# Fitting a nanobody to a bacterial DUF2200 protein

The site on this bacterial DUF2200 domain-containing protein mixes hydrophobic side chains with acidic ones across helices and loops. A binder has to cover the oily surface without stripping water from charged groups that get no partner in return.

Target sequence: MENVIRWHTVYSQKELEEILEKPISYKEFFEKAPQLNKHRILIKGTICGVRVEEVKDPLMREIRYLDKLIDKLARGKPMDKILRN

Starting nanobody sequence: QVQLVETGGGLVQPGGSLRLSCAASGFPFSVLSMGWARQVPGKGLEWVSYINYRGRALYQSSVKGRFTISRDNAKSTVYLQMNSLKPEDTAVYYCARSISPLFPPNPLPLFDYWGQGTQVTVSS

Predicted structure:
């Protein structure tokens, strides 16, 4: 889980632990991220009935990228099949 | 296949307690978030409680201080301890799974799998 989140957002482990201890909106979560991984745009597929690559709203697209990564983790895929280079 | 099975519902008097259990299977339970929602007669579906994969809990304001969500990763089970029950807590309670790592303001849209529900009735 946290390897996926840190790959996407470049939060340090300490930063991520601190941010997850309290309620935070997705908007604030992505705004405070040190960086968004440029290879996240390679993430494709359907989550919750929506194709990730077809989402127009920038915030919703970041949420769906993360959702798709976690969906692959939930399906039991190994890390090298989840993350993109 | 993902499966969520709720147990522990029943009839209880106002002020009483119940403990709901949700047995989960078909996915890596310890890495995903879980929650409870309820269908209140005449009012639709509302979220009740949420527990992230790290064990951090969030509660709807109407149940905070009375309900406690917990998880046991070794048993792939999530619990809802309900104390000081009121007639307005009468509902069908559903266990649900979420892939969201965050505490969203409204987790209902992020639940992707649901159990069959268990009836909780609070009446004198």

Every effect reported here rests on a computed assessment of a predicted structure, so neither structures nor outcomes are measured. Numbering is sequential along each chain and follows no antibody scheme. Each trial makes one substitution in the parent sequence, meaning the best binder so far.

## The binder's CDR1 loop

Problem 1. Is the V31G variant expected to keep, gain or lose binding?

Solution. V31G is predicted to lose binding, and the parent sequence stands. Binder V31 rests against target L73, whereas the glycine cannot be placed with confidence. Removing the side chain probably costs a hydrophobic contact and loosens the loop.

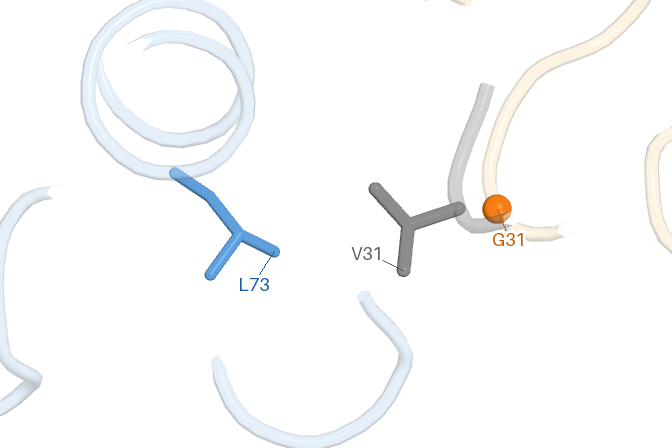
V31G beside target L73, with the old side chain in gray, the new residue in orange and target residues in blue. Each close-up shows one of several predicted models, with close polar atoms joined by dashes; only those that persist from model to model count as bonds in the text.

## Along CDR3

Problem 2. What would you expect from L110Q?

Solution. Expect roughly unchanged binding from L110Q, which is not kept. Binder L110 has no consistent partner, and glutamine only grazes target R64 and D67, while binder D112 comes near the like-charged target D71. The leucine apparently has little to lose here.

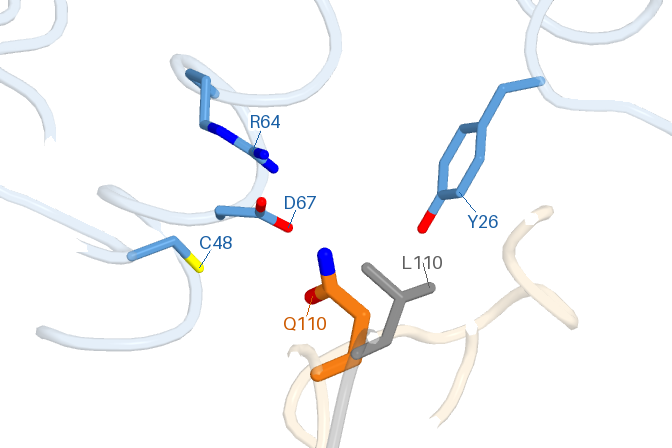
L110Q with target Y26, C48, R64 and D67.

Problem 3. Should I prioritize I99L when choosing binders to make?

Solution. Yes, predicted binding rises greatly, and I99L enters the parent sequence. Isoleucine contacts only target I70, while leucine also lies against D67 and D71 on the same helix. Moving the branch one carbon away from the backbone may let the side chain settle along that surface. Elsewhere, binder R54 gains a salt bridge to target E21, binder F103 a backbone hydrogen bond to target I24, and binder L110 a contact with target C48, although binder V31 leaves target L73.

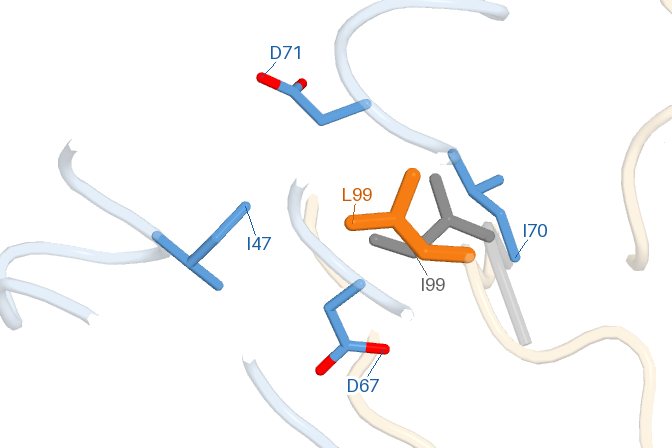
I99L with target I47, D67, I70 and D71.

Problem 4. Is L99Y likely to keep, gain or lose binding?

Solution. L99Y is predicted to lose binding, so leucine stays. Tyrosine retains target I70 and D71, reaches I47 and hydrogen-bonds to D71, but gives up D67. Binder R54 loses its salt bridge to target E21, and binder L110 leaves target C48. These losses seem to outweigh both the new bond and the separation of binder D112 from target D71.

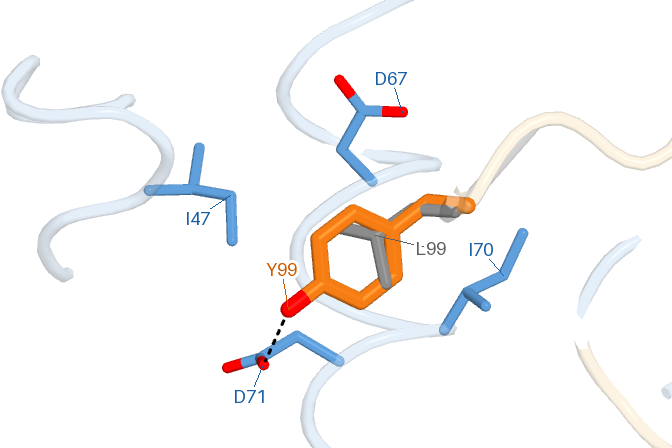
L99Y with target I47, D67, I70 and D71.

Problem 5. What would you expect if the binder carried F103L?

Solution. Expect stronger binding, probably; F103L is carried forward. Both residues form a backbone-to-backbone hydrogen bond with target I24, but leucine also leans on target K22. The smaller side chain may help CDR2 settle too: binder N52 gains a hydrogen bond to the target L20 backbone and binder L58 meets target P23, though binder R56 loses its bond to the target E21 backbone.

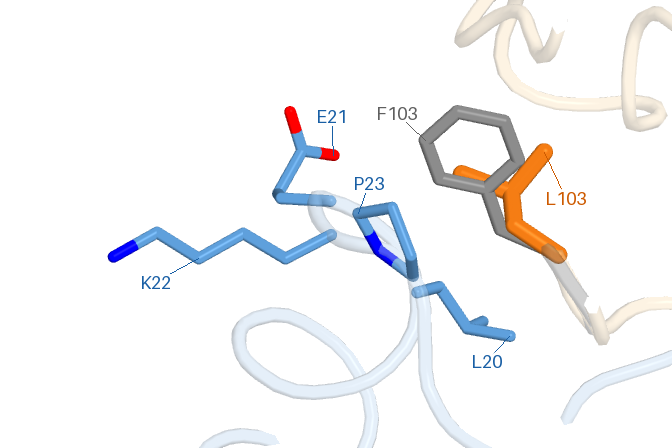
F103L with target L20, E21, K22 and P23.

Problem 6. Does L110M deserve priority?

Solution. Not particularly: predicted binding is about the same with L110M, and the parent sequence stands. Methionine exchanges leucine's contact with target C48 for one with target Y26, while binder P101 loses target L66. This looks like an even trade in hydrophobic packing.

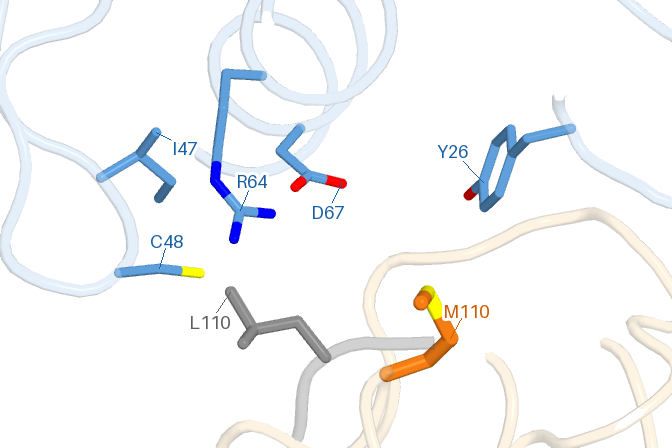
L110M with target Y26, I47, C48, R64 and D67.

Problem 7. Would L99V be expected to keep, gain or lose binding?

Solution. L99V is predicted to lose a great deal of binding and is dropped. Valine touches target D67, I70 and D71 just as leucine does, while binder L58 leaves target P23 and binder V31 meets target M1. These contacts hardly explain so large a loss. Valine does share isoleucine's branching next to the backbone, which suggests that this shape fits poorly.

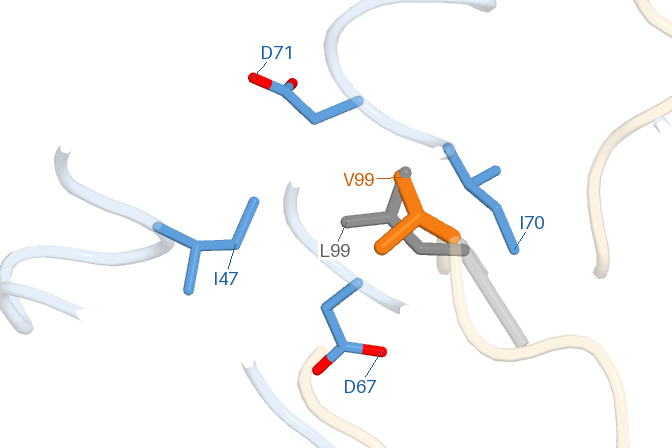
L99V with target I47, D67, I70 and D71.

Problem 8. What should happen with L110Y?

Solution. Expect stronger binding from L110Y, which joins the parent sequence. Tyrosine lies against target Y26, where leucine touched target C48. Binder S100 now also packs against target Y26, and binder L103 against target E21. Methionine reached Y26 without benefit, so the gain may come from the broad, rigid ring or the neighboring contacts that accompany it.

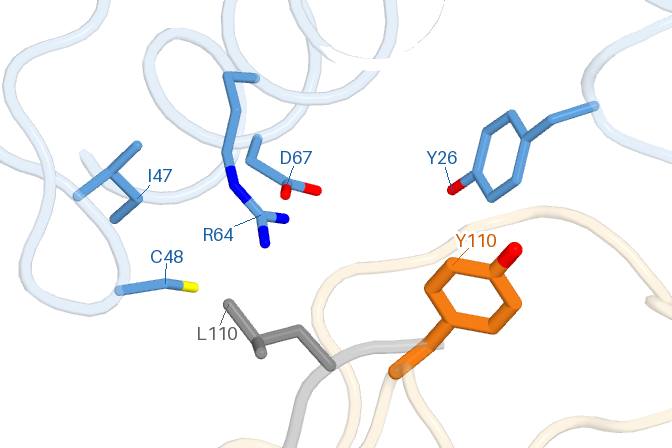
L110Y with target Y26, I47, C48, R64 and D67.

Problem 9. Should I put L99F ahead of the parent sequence?

Solution. There is no particular reason to: L99F leaves predicted binding about level, and leucine stays. In this parent sequence, binder L99 touches target I47 as well as D67, I70 and D71. Phenylalanine keeps these and adds target C48, while binder V31 replaces binder L32 against target A74. A ring evidently fits, hinting that tyrosine's difficulty lay in its hydroxyl, though that trial had a different parent sequence.

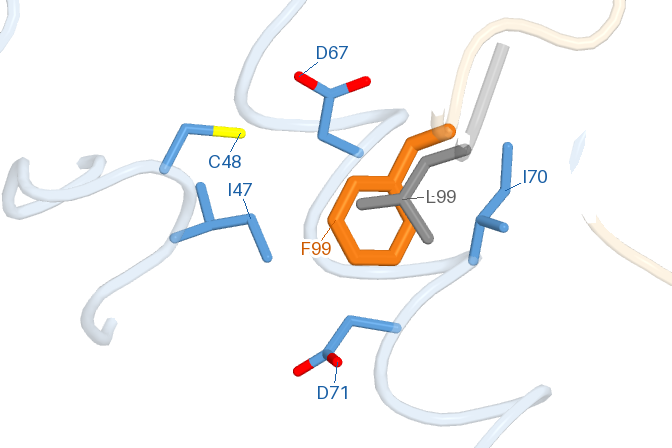
L99F with target I47, C48, D67, I70 and D71.

Problem 10. What would you expect of L102F?

Solution. Expect much weaker binding; L102F is not kept. Binder L102 sits among target I24, Y26 and F29, and phenylalanine additionally reaches target I5, I19, L20 and L66. However, binder L99 loses target I47 and D67, and binder S100 loses its packing against target Y26. The larger ring may find room only by displacing the rest of CDR3, so more contacts at one position need not mean a better fit.

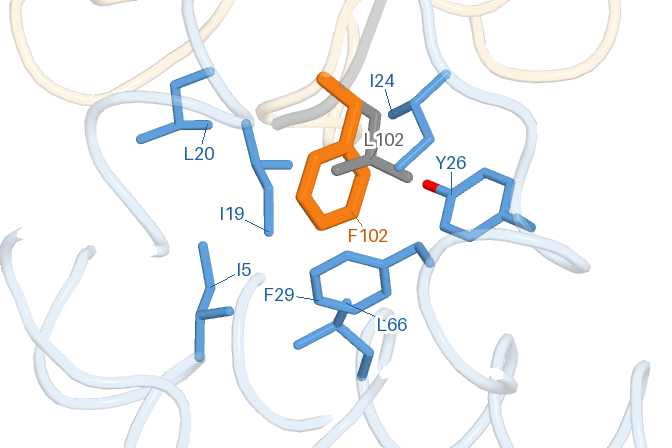
L102F with target I5, I19, L20, I24, Y26, F29 and L66.

Problem 11. Is the L103F variant expected to keep, gain or lose binding?

Solution. A large loss is predicted for L103F, so leucine remains. Phenylalanine preserves the backbone bond to target I24 and the contact with K22, but trades target E21 for P23. Binder R54 loses its salt bridge to target E21, and binder L58 and S100 stop packing against target P23 and Y26, respectively. In agreement with trial 5, a ring here seems to unsettle its neighbors.

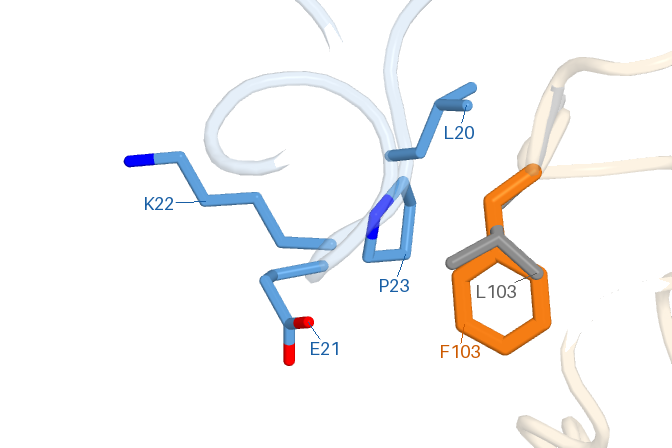
L103F with target L20, E21, K22 and P23.

Problem 12. Is P105T a substitution to prioritize?

Solution. No, predicted binding falls with P105T, and proline stays. Binder P105 only brushes target I24 and S25, and threonine makes no lasting contact. Such light contact explains little; proline's constrained backbone may instead help hold CDR3 in shape.

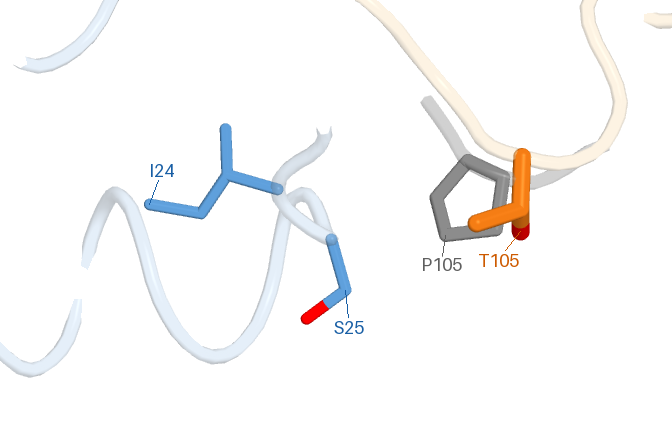
P105T with target I24 and S25.

## Around target L20 and E21

Problem 13. Is R54N likely to keep, gain or lose binding?

Solution. R54N is predicted to lose binding and is set aside. Binder R54, in CDR2, forms salt bridges with target E2 and E21 and rests on target L20. Asparagine scarcely reaches E2 and L20, and presumably lacks both the length and the charge for this acidic patch.

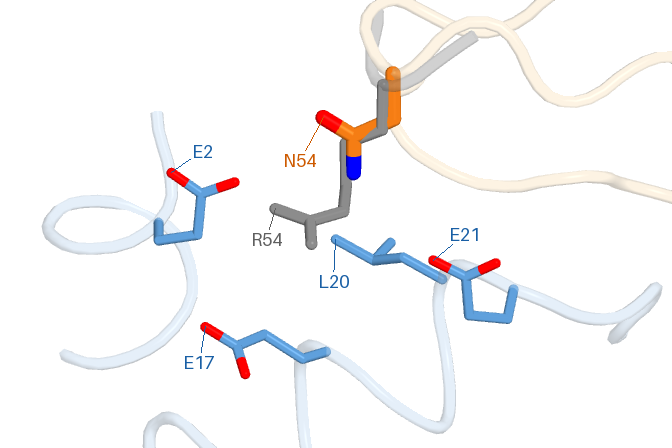
R54N with target E2, E17, L20 and E21.

Problem 14. What would you expect if N52R were applied?

Solution. Expect far weaker binding from N52R, leaving the parent sequence unchanged. Binder N52 hydrogen-bonds to the target L20 backbone, whereas arginine packs against L20 and pairs with target E21. Binder Y53 and R54 both lose target L20, and R54 switches from target E21 to E17. Binder R56 gains a bond to the target E21 backbone and binder L103 meets target P23, yet the added arginine appears to crowd a patch that already has partners.

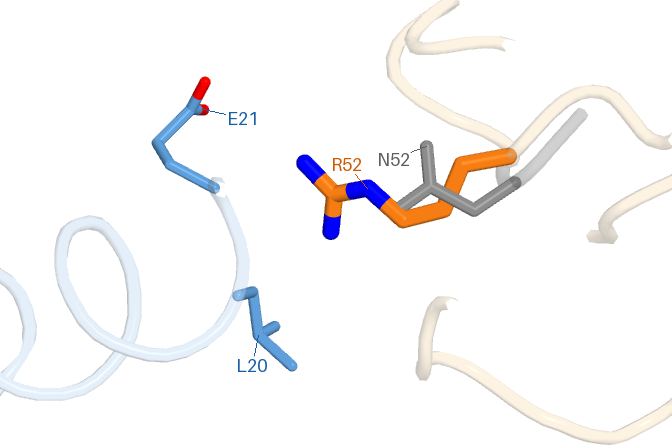
N52R with target L20 and E21.

Problem 15. Should I prioritize L103G?

Solution. No, predicted binding falls sharply, and L103G is dropped. Glycine at this CDR3 position loses leucine's packing against target E21 and K22 and its backbone bond to I24, only skimming P23 and I24. Binder N52 and R54 let go of target L20, and R54 moves from target E21 to E17. Since phenylalanine also fares worse than leucine, a medium-sized side chain seems to brace this region best.

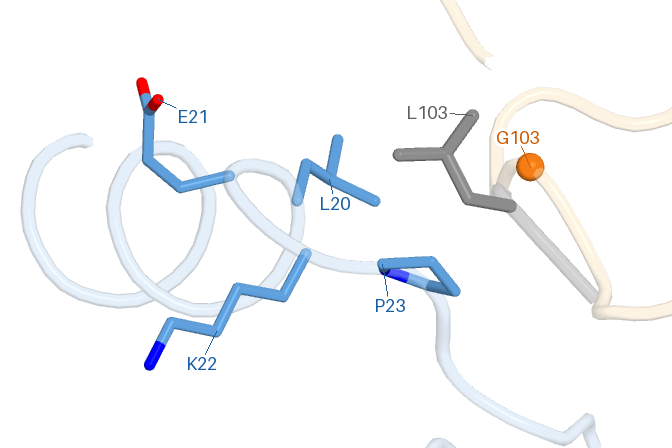
L103G with target L20, E21, K22 and P23.

Problem 16. Would R56K keep, gain or lose binding?

Solution. R56K is predicted to keep binding about level and is not adopted. In CDR2, lysine reproduces arginine's packing and salt bridge with target E21, although binder L99 loses target I47. Either long, positive side chain appears to serve.

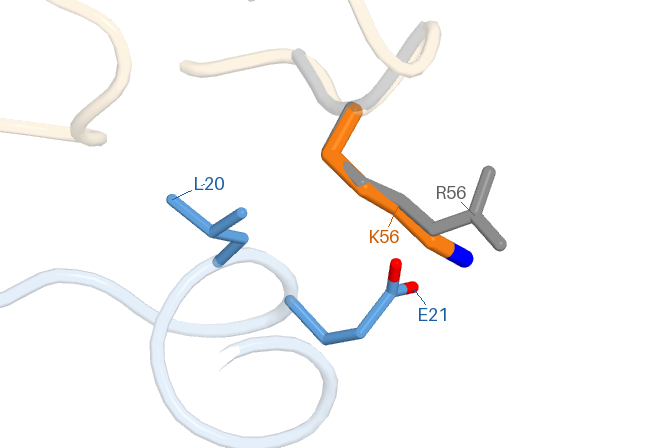
R56K with target L20 and E21.

## The whole interface

The best design carries I99L, F103L and L110Y. Its interface is modelled with confidence, and it is predicted to bind far better than the start.

Final sequence: QVQLVETGGGLVQPGGSLRLSCAASGFPFSVLSMGWARQVPGKGLEWVSYINYRGRALYQSSVKGRFTISRDNAKSTVYLQMNSLKPEDTAVYYCARSLSPLLPPNPLPYFDYWGQGTQVTVSS

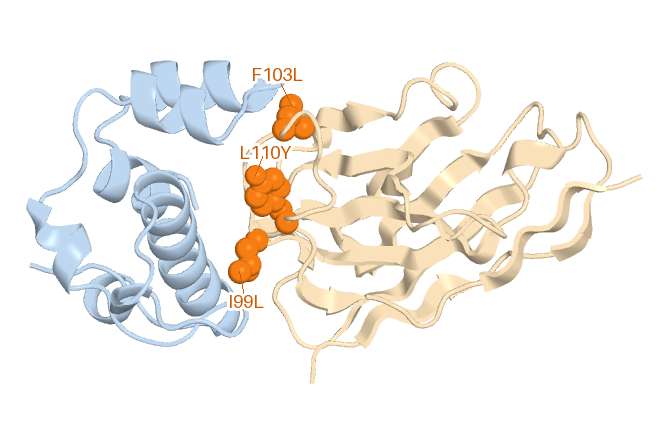
The final complex, with the target in pale blue, the binder in pale orange and the side chains that differ from the start as orange spheres.

The predictions favor a hydrophobic CDR3 of closely matched shape. Binder position 99 suits leucine or phenylalanine against target I47, D67, I70 and D71. Leucine is preferred at 102, among target I24, Y26 and F29, and at 103, where the backbone bonds to target I24. Tyrosine does best of the residues tried at 110, beside target Y26, and proline is worth retaining at 105.

In CDR2, the predictions favor a compact asparagine at 52 for the target L20 backbone, arginine at 54 for target E2 and E21, and arginine or lysine at 56 for E21. Binder P28, L32, Y53, L58, S100 and P101 also touch the target, but no alternatives are tested there.

The binder changes that the predictions disfavor are glycine at 31 or 103; isoleucine, valine or tyrosine at 99; phenylalanine at 102 or 103; threonine at 105; a short, neutral asparagine at 54; and an extra arginine at 52.